Biochemist: The target is an esterase, and we'll follow changes to a 92-residue minibinder made against it. All structures and outcomes here are computer predictions, judged at the modelled interface, not laboratory measurements.
Target sequence: MAFIEEELKPEIESELPIDSGRRTLFGHSLGGLFALHVLFTRPAAFRTYIAGSPSIHWNERPLREAERQFVSRLERETLNIDLLLAAGELEKSHPSRINANARELAERLSPLAGCGLHVEFKEFEGEGHVSVLPALISRAVRFASRR
Starting binder: GRYELRVVLPPDASPELIRRVADALYDELSFRADEERLPFFIVLEVVSEDGEIDERQVRRFAEVVSDVFERAGLEEKYGGRAGVVVIFYPRQ

Biochemist: The first candidate carries phenylalanine 88 to methionine, in the binder's strand 3. How does it compare with the starting design?

Structural biologist: It is expected neither to help nor to hurt, so the starting design remains the running best. Phe88 pairs backbone to backbone with target Thr24, and its side chain packs against target Thr24 and Val141. Met88 keeps all of that, probably because both side chains are large and nonpolar.

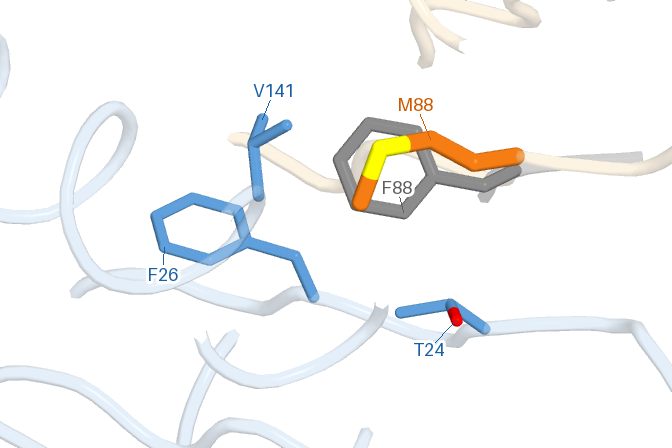
Phenylalanine 88 to methionine, with the old side chain gray, the new one orange and target residues Thr24, Phe26 and Val141 blue. Only one of the repeated predictions is pictured each time, with dashes for its possible hydrogen bonds; the text follows the consensus of the predictions, so the two can differ.

Biochemist: What about arginine 6 to leucine in strand 1, together with glycine 80 to proline in helix 3?

Structural biologist: This pair is predicted to bind worse, and the running best stays. Arg6 forms salt bridges with target Glu11 and Glu15, which uncharged leucine cannot do. The backbone of Gly80 hydrogen-bonds to target Ser55. The variant's pose is too uncertain to read new contacts, and the two mutations can't be judged separately.

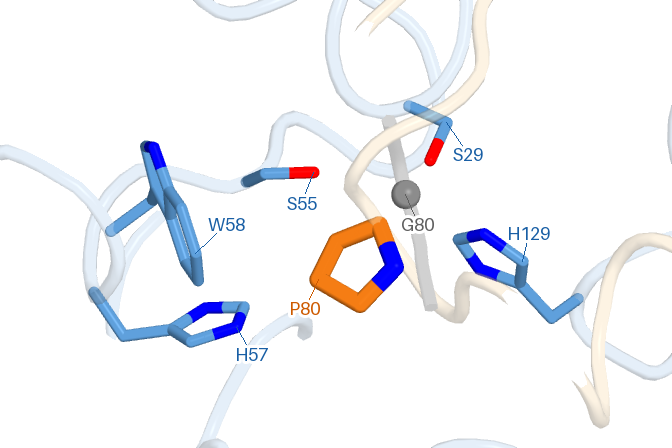
Glycine 80 to proline, near target residues Ser29, Ser55, His57, Trp58 and His129.

Biochemist: Another candidate joins lysine 77 to glutamate, in helix 3, with valine 84 to isoleucine, in strand 3.

Structural biologist: That one outperforms the running best in silico and replaces it. Lys77 has no steady contact with the target, and Glu77 only grazes target Trp58. Ile84 keeps valine's backbone pairing with target His28. Elsewhere, binder Val65 loses its packing on target Leu133, and binder Arg81 its packing on target Trp58. The listed contacts don't explain the gain, nor which mutation brings it.

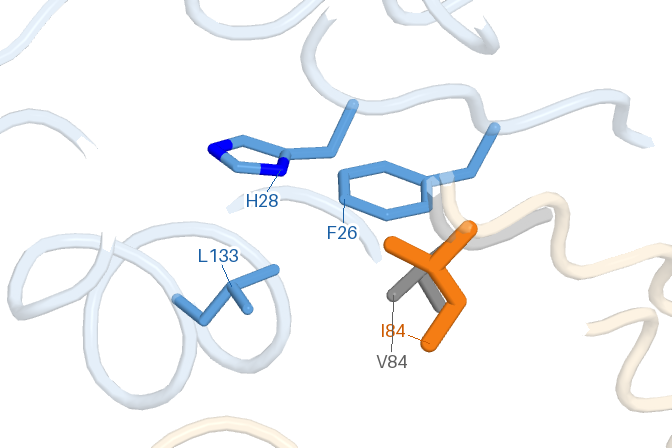
Valine 84 to isoleucine, near target residues Phe26, His28 and Leu133.

Biochemist: On that new background, take three mutations: glutamate 45 to proline in strand 2, and valine 86 to isoleucine and phenylalanine 88 to methionine in strand 3.

Structural biologist: The triple mutant is far inferior by the score, so it is not carried forward. Glu45 makes only slight contact with target Ile12, while Val86 pairs with and packs on target Phe26. The new pose is unreliable. Proline can't donate a backbone hydrogen bond, which may disturb strand 2, but the trial doesn't isolate that effect. Methionine 88 made little difference alone, though on the earlier background.

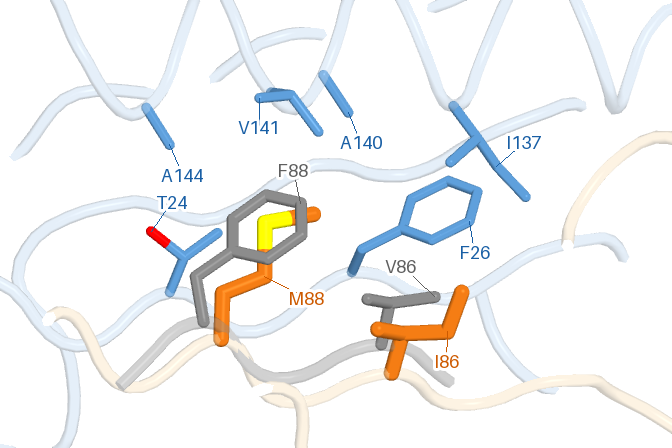
Phenylalanine 88 to methionine and valine 86 to isoleucine, near target residues Thr24, Phe26, Ile137, Ala140, Val141 and Ala144.

Biochemist: Now glutamate 63 to leucine in helix 2, with glycine 80 to threonine in helix 3.

Structural biologist: The pair is expected to hurt, and the running best is unchanged. Glu63 packs on target Pro134, but Leu63 finds no steady partner. Thr80 does gain packing on target Trp58, where glycine had only passing contact. Meanwhile, binder Glu55 stops packing on target Ser138. The lost contacts may outweigh the new one, but the mutations' effects remain entangled.

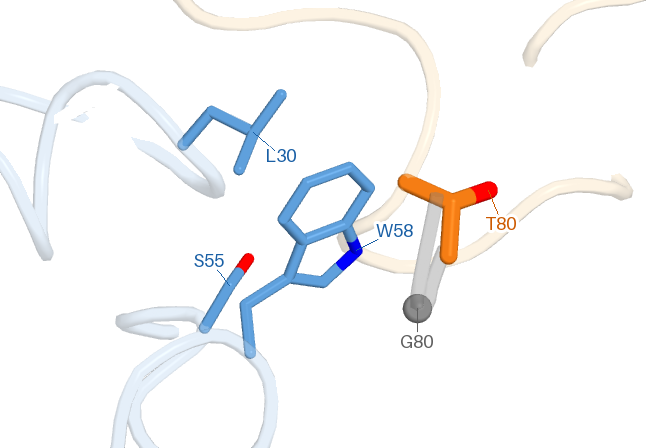
Glycine 80 to threonine, near target residues Leu30, Ser55 and Trp58.

Biochemist: Here is valine 86 to isoleucine by itself.

Structural biologist: Alone, it underperforms the running best in silico and is set aside. Ile86 keeps the backbone pairing and packing with target Phe26, and even adds packing on target Ile137. Binder Ile87 also gains contact with target Phe46. More contact does not mean a better prediction here; perhaps the larger side chain fits less comfortably.

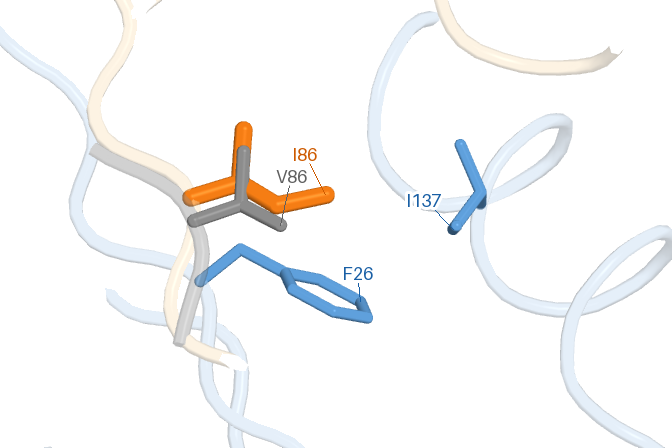
Valine 86 to isoleucine, near target residues Phe26 and Ile137.

Biochemist: Two more glutamates change: glutamate 36 to arginine in a loop, and glutamate 75 to isoleucine in helix 3.

Structural biologist: This candidate is predicted to bind much worse, so the running best holds. Neither glutamate has a steady target contact beforehand, and the variant has no dependable pose to compare. The contacts therefore don't explain the drop, and neither mutation can be singled out.

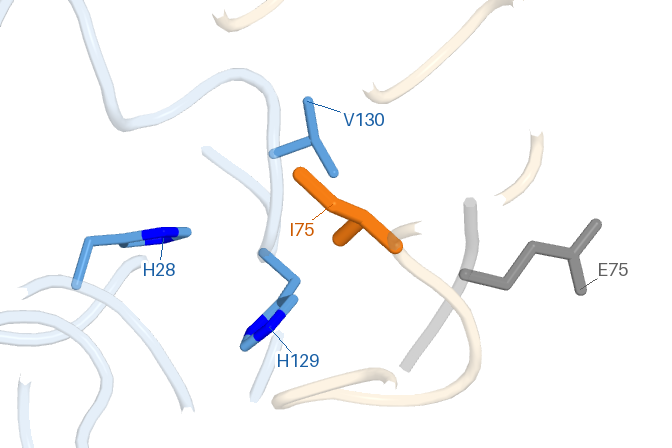
Glutamate 75 to isoleucine, with the variant laid onto the earlier design's pose, near target residues His28, His129 and Val130.

Biochemist: How about glutamate 55 to alanine in helix 2, along with glutamate 76 to tyrosine in helix 3?

Structural biologist: By the score it is far inferior, and it is dropped. Glu55 forms a salt bridge with target Arg142, hydrogen-bonds to target Ser138 and packs on both, as well as on target Val141. Alanine is too small and nonpolar to replace the polar links, a likely contributor. Glu76 only brushes target His94, but tyrosine's share remains unknown because the new pose is unclear.

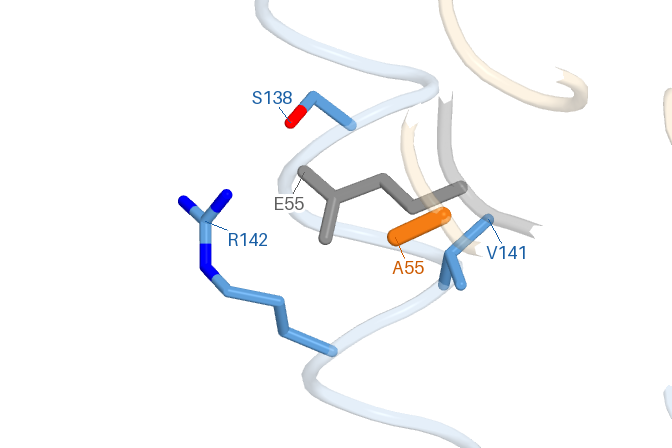
Glutamate 55 to alanine, with the variant laid onto the earlier design's pose, near target residues Ser138, Val141 and Arg142.

Biochemist: Consider tyrosine 78 to proline, within helix 3.

Structural biologist: The mutation is expected to hurt, leaving the running best in place. Tyr78 lacks a steady target contact, whereas Pro78 packs on target His94 and His129, and the backbone of binder Gly79 gains a hydrogen bond to target Trp58. Those additions don't rescue the score. Proline often disrupts helices, so a cost to the binder's own shape is plausible.

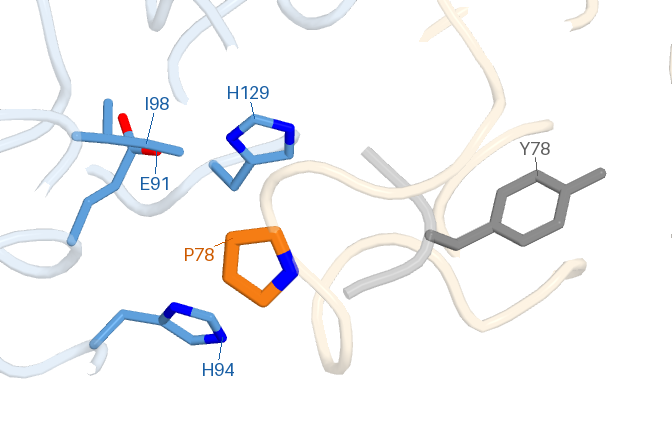
Tyrosine 78 to proline, with the old binder laid onto the new pose, near target residues Glu91, His94, Ile98 and His129.

Biochemist: The following set is glutamate 76 to aspartate in helix 3, phenylalanine 88 to methionine in strand 3, and glutamine 92 to histidine in the C-terminal loop.

Structural biologist: There is no meaningful predicted change, so the running best stays as it was. Asp76 loses a slight contact with target His94. Met88 again preserves the pairing with target Thr24 and the packing on target Thr24 and Val141. Residue 92 trades light contact with target Pro17 and Asp19 for light contact with target Ile18. With the main contacts kept, a level result is unsurprising.

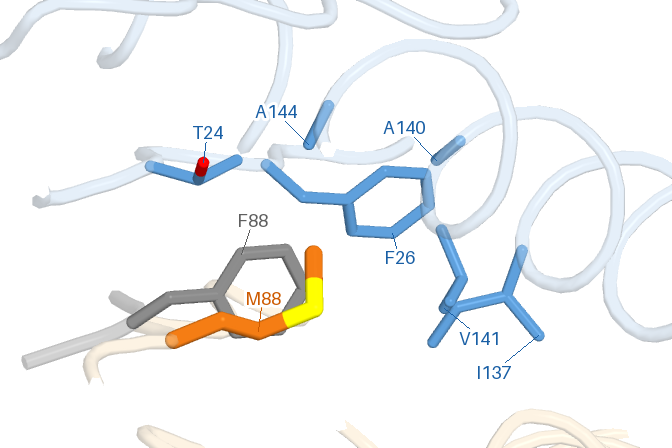
Phenylalanine 88 to methionine, near target residues Thr24, Phe26, Ile137, Ala140, Val141 and Ala144.

Biochemist: Next come proline 15 to aspartate in helix 1 and valine 86 to isoleucine in strand 3.

Structural biologist: Together they are inferior by the score and are not adopted. Pro15 has no steady target contact; Val86 pairs with and packs on target Phe26. The new arrangement can't be read with confidence. Isoleucine 86 also lowered the prediction alone, so it may contribute here, but aspartate 15 can't be judged separately.

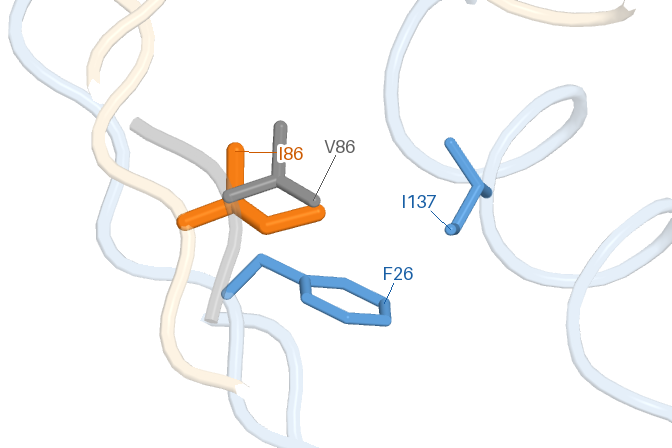
Valine 86 to isoleucine, near target residues Phe26 and Ile137.

Biochemist: And alanine 33 to valine, in a loop?

Structural biologist: It scores level with the running best, which is retained. Neither side chain steadily contacts the target, which fits the small effect. Elsewhere, binder Tyr78 gains packing on target Val130, without a clear benefit.

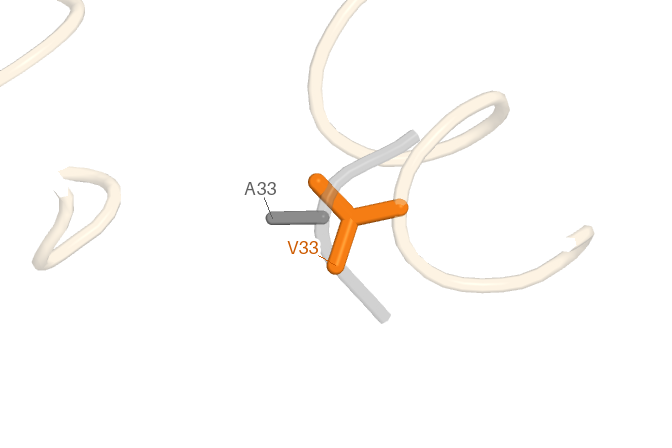
Alanine 33 to valine, with no target residue close enough to be drawn.

Biochemist: This candidate combines arginine 6 to glutamine in strand 1 with alanine 82 to methionine and valine 85 to threonine in strand 3.

Structural biologist: The combination is predicted to bind worse, so the running best survives. In this background Arg6 packs on target Leu8; Gln6 loses that contact. Met82 keeps the backbone pairing with target Leu30 and adds a backbone hydrogen bond to target Ser29. Thr85 lightly touches the same residues as valine, including target Phe34, but its polar group may suit these largely nonpolar neighbors less well. No single mutation can take the blame.

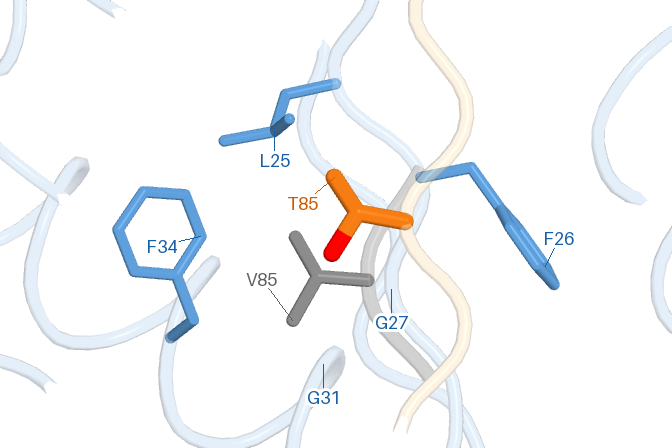
Valine 85 to threonine, near target residues Leu25, Phe26, Gly27, Gly31 and Phe34.

Biochemist: Now try arginine 2 to phenylalanine in the N-terminal loop, glycine 79 to alanine in helix 3, and phenylalanine 88 to methionine in strand 3.

Structural biologist: This trio is superior by the score and becomes the running best. Arg2 gives up a salt bridge with target Glu7 and packing on target Phe3, while Phe2 packs on target Glu7 and Leu8. Ala79 gains packing on target His129, and Met88 keeps phenylalanine's contacts. The backbones of binder Gly1 and Gly80 gain hydrogen bonds to target Glu7 and Trp58, and binder Pro39 now packs on target Phe3. These additions may outweigh the lost salt bridge, but the gain belongs to the set.

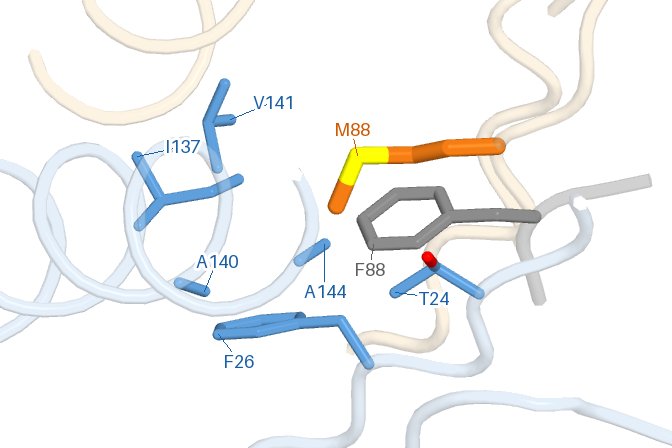
Phenylalanine 88 to methionine, near target residues Thr24, Phe26, Ile137, Ala140, Val141 and Ala144.

Biochemist: From there, what does arginine 59 to serine do in helix 2?

Structural biologist: It is expected to hurt badly, and the running best is kept. The Arg59 side chain hydrogen-bonds to target Ser138 and to the backbone of target Pro134, and also packs on that proline. Ser59 retains only a faint contact with target Ser138. Serine is probably too short to cover both partners, and here the mutation stands alone.

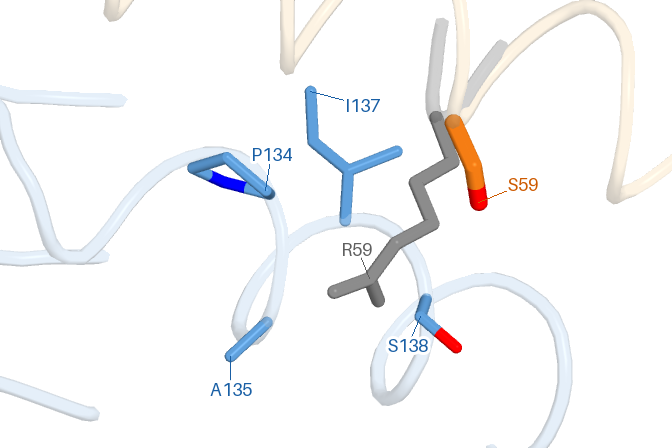
Arginine 59 to serine, near target residues Pro134, Ala135, Ile137 and Ser138.

Biochemist: Then there is glutamate 63 to aspartate in helix 2, with isoleucine 84 to aspartate and proline 90 to phenylalanine in strand 3.

Structural biologist: That candidate falls far below the running best in silico and goes no further. Glu63 packs on target Pro134, Ile84 pairs with target His28 and packs on target Leu133, and Pro90 packs on target Arg22. No reliable new pose emerges. Placing a charge at 84, beside nonpolar Leu133, is a plausible problem, though the three effects can't be separated.

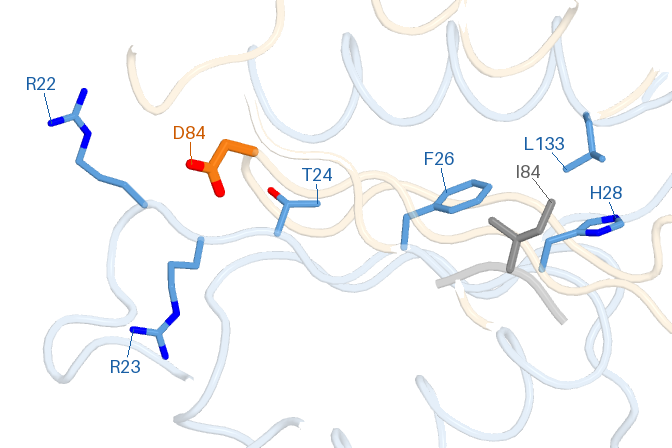
Isoleucine 84 to aspartate, with the variant laid onto the earlier design's pose, near target residues Arg22, Arg23, Thr24, Phe26, His28 and Leu133.

Biochemist: Consider serine 66 to arginine, also in helix 2.

Structural biologist: It is predicted to bind better and becomes the running best. The Ser66 side chain hydrogen-bonds to the backbone of target Val130. Arg66 loses that bond but packs on target Val130, Ser131 and Pro134, and binder Val65 regains packing on target Leu133. Arginine's longer side chain probably reaches more of the surface.

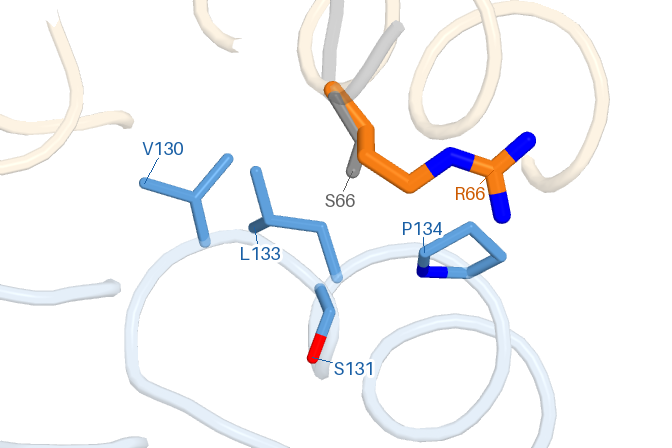
Serine 66 to arginine, near target residues Val130, Ser131, Leu133 and Pro134.

Biochemist: Which design stands as the overall best?

Structural biologist: The arginine 66 candidate, predicted to be far better than the starting design. It also carries phenylalanine 2, glutamate 77, alanine 79, isoleucine 84 and methionine 88.
Best design: GFYELRVVLPPDASPELIRRVADALYDELSFRADEERLPFFIVLEVVSEDGEIDERQVRRFAEVVRDVFERAGLEEEYAGRAGIVVIMYPRQ

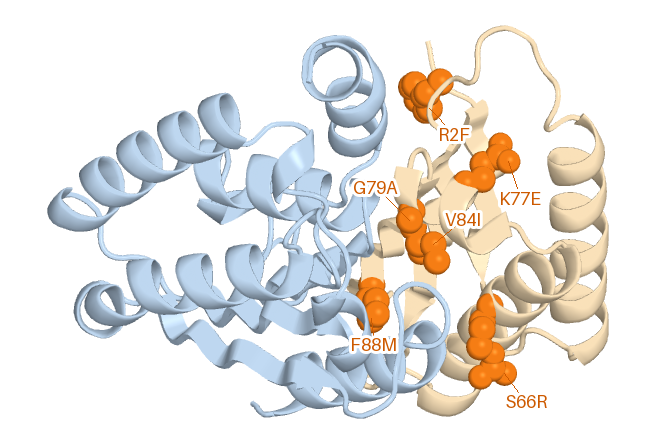
The whole final complex, with the target pale blue, the binder pale orange and side chains that differ from the start shown as orange spheres.

Biochemist: So what does this target want from a binder?

Structural biologist: The predictions favor a helix 2 that offers both charge and reach. Arginine at 59 has the clearest support: it holds target Pro134 and Ser138, and serine alone costs a great deal. Glutamate at 55 suits target Arg142 and Ser138, though alanine was tried only alongside another mutation. A long arginine at 66 is favored over serine for covering target Val130, Ser131 and Pro134.

Strand 3 should keep its backbone pairing with target Thr24, Phe26, His28 and Leu30. Valine is preferred to isoleucine at 86, while phenylalanine and methionine look interchangeable at 88. At 84, isoleucine appears in a winning pair and aspartate in a losing trio, so a nonpolar side chain is the safer choice.

In strand 1, arginine 6 suits acidic target Glu11 and Glu15; leucine and glutamine there both appear only in weaker combinations. At position 2, phenylalanine is promising but not isolated.

As for what to avoid, proline at 78 is unfavorable alone, and proline at 80 or 45 appears only in losing combinations. Above all, added contacts should not be taken as proof of improvement: isoleucine 86 and proline 78 both gain some and still score worse.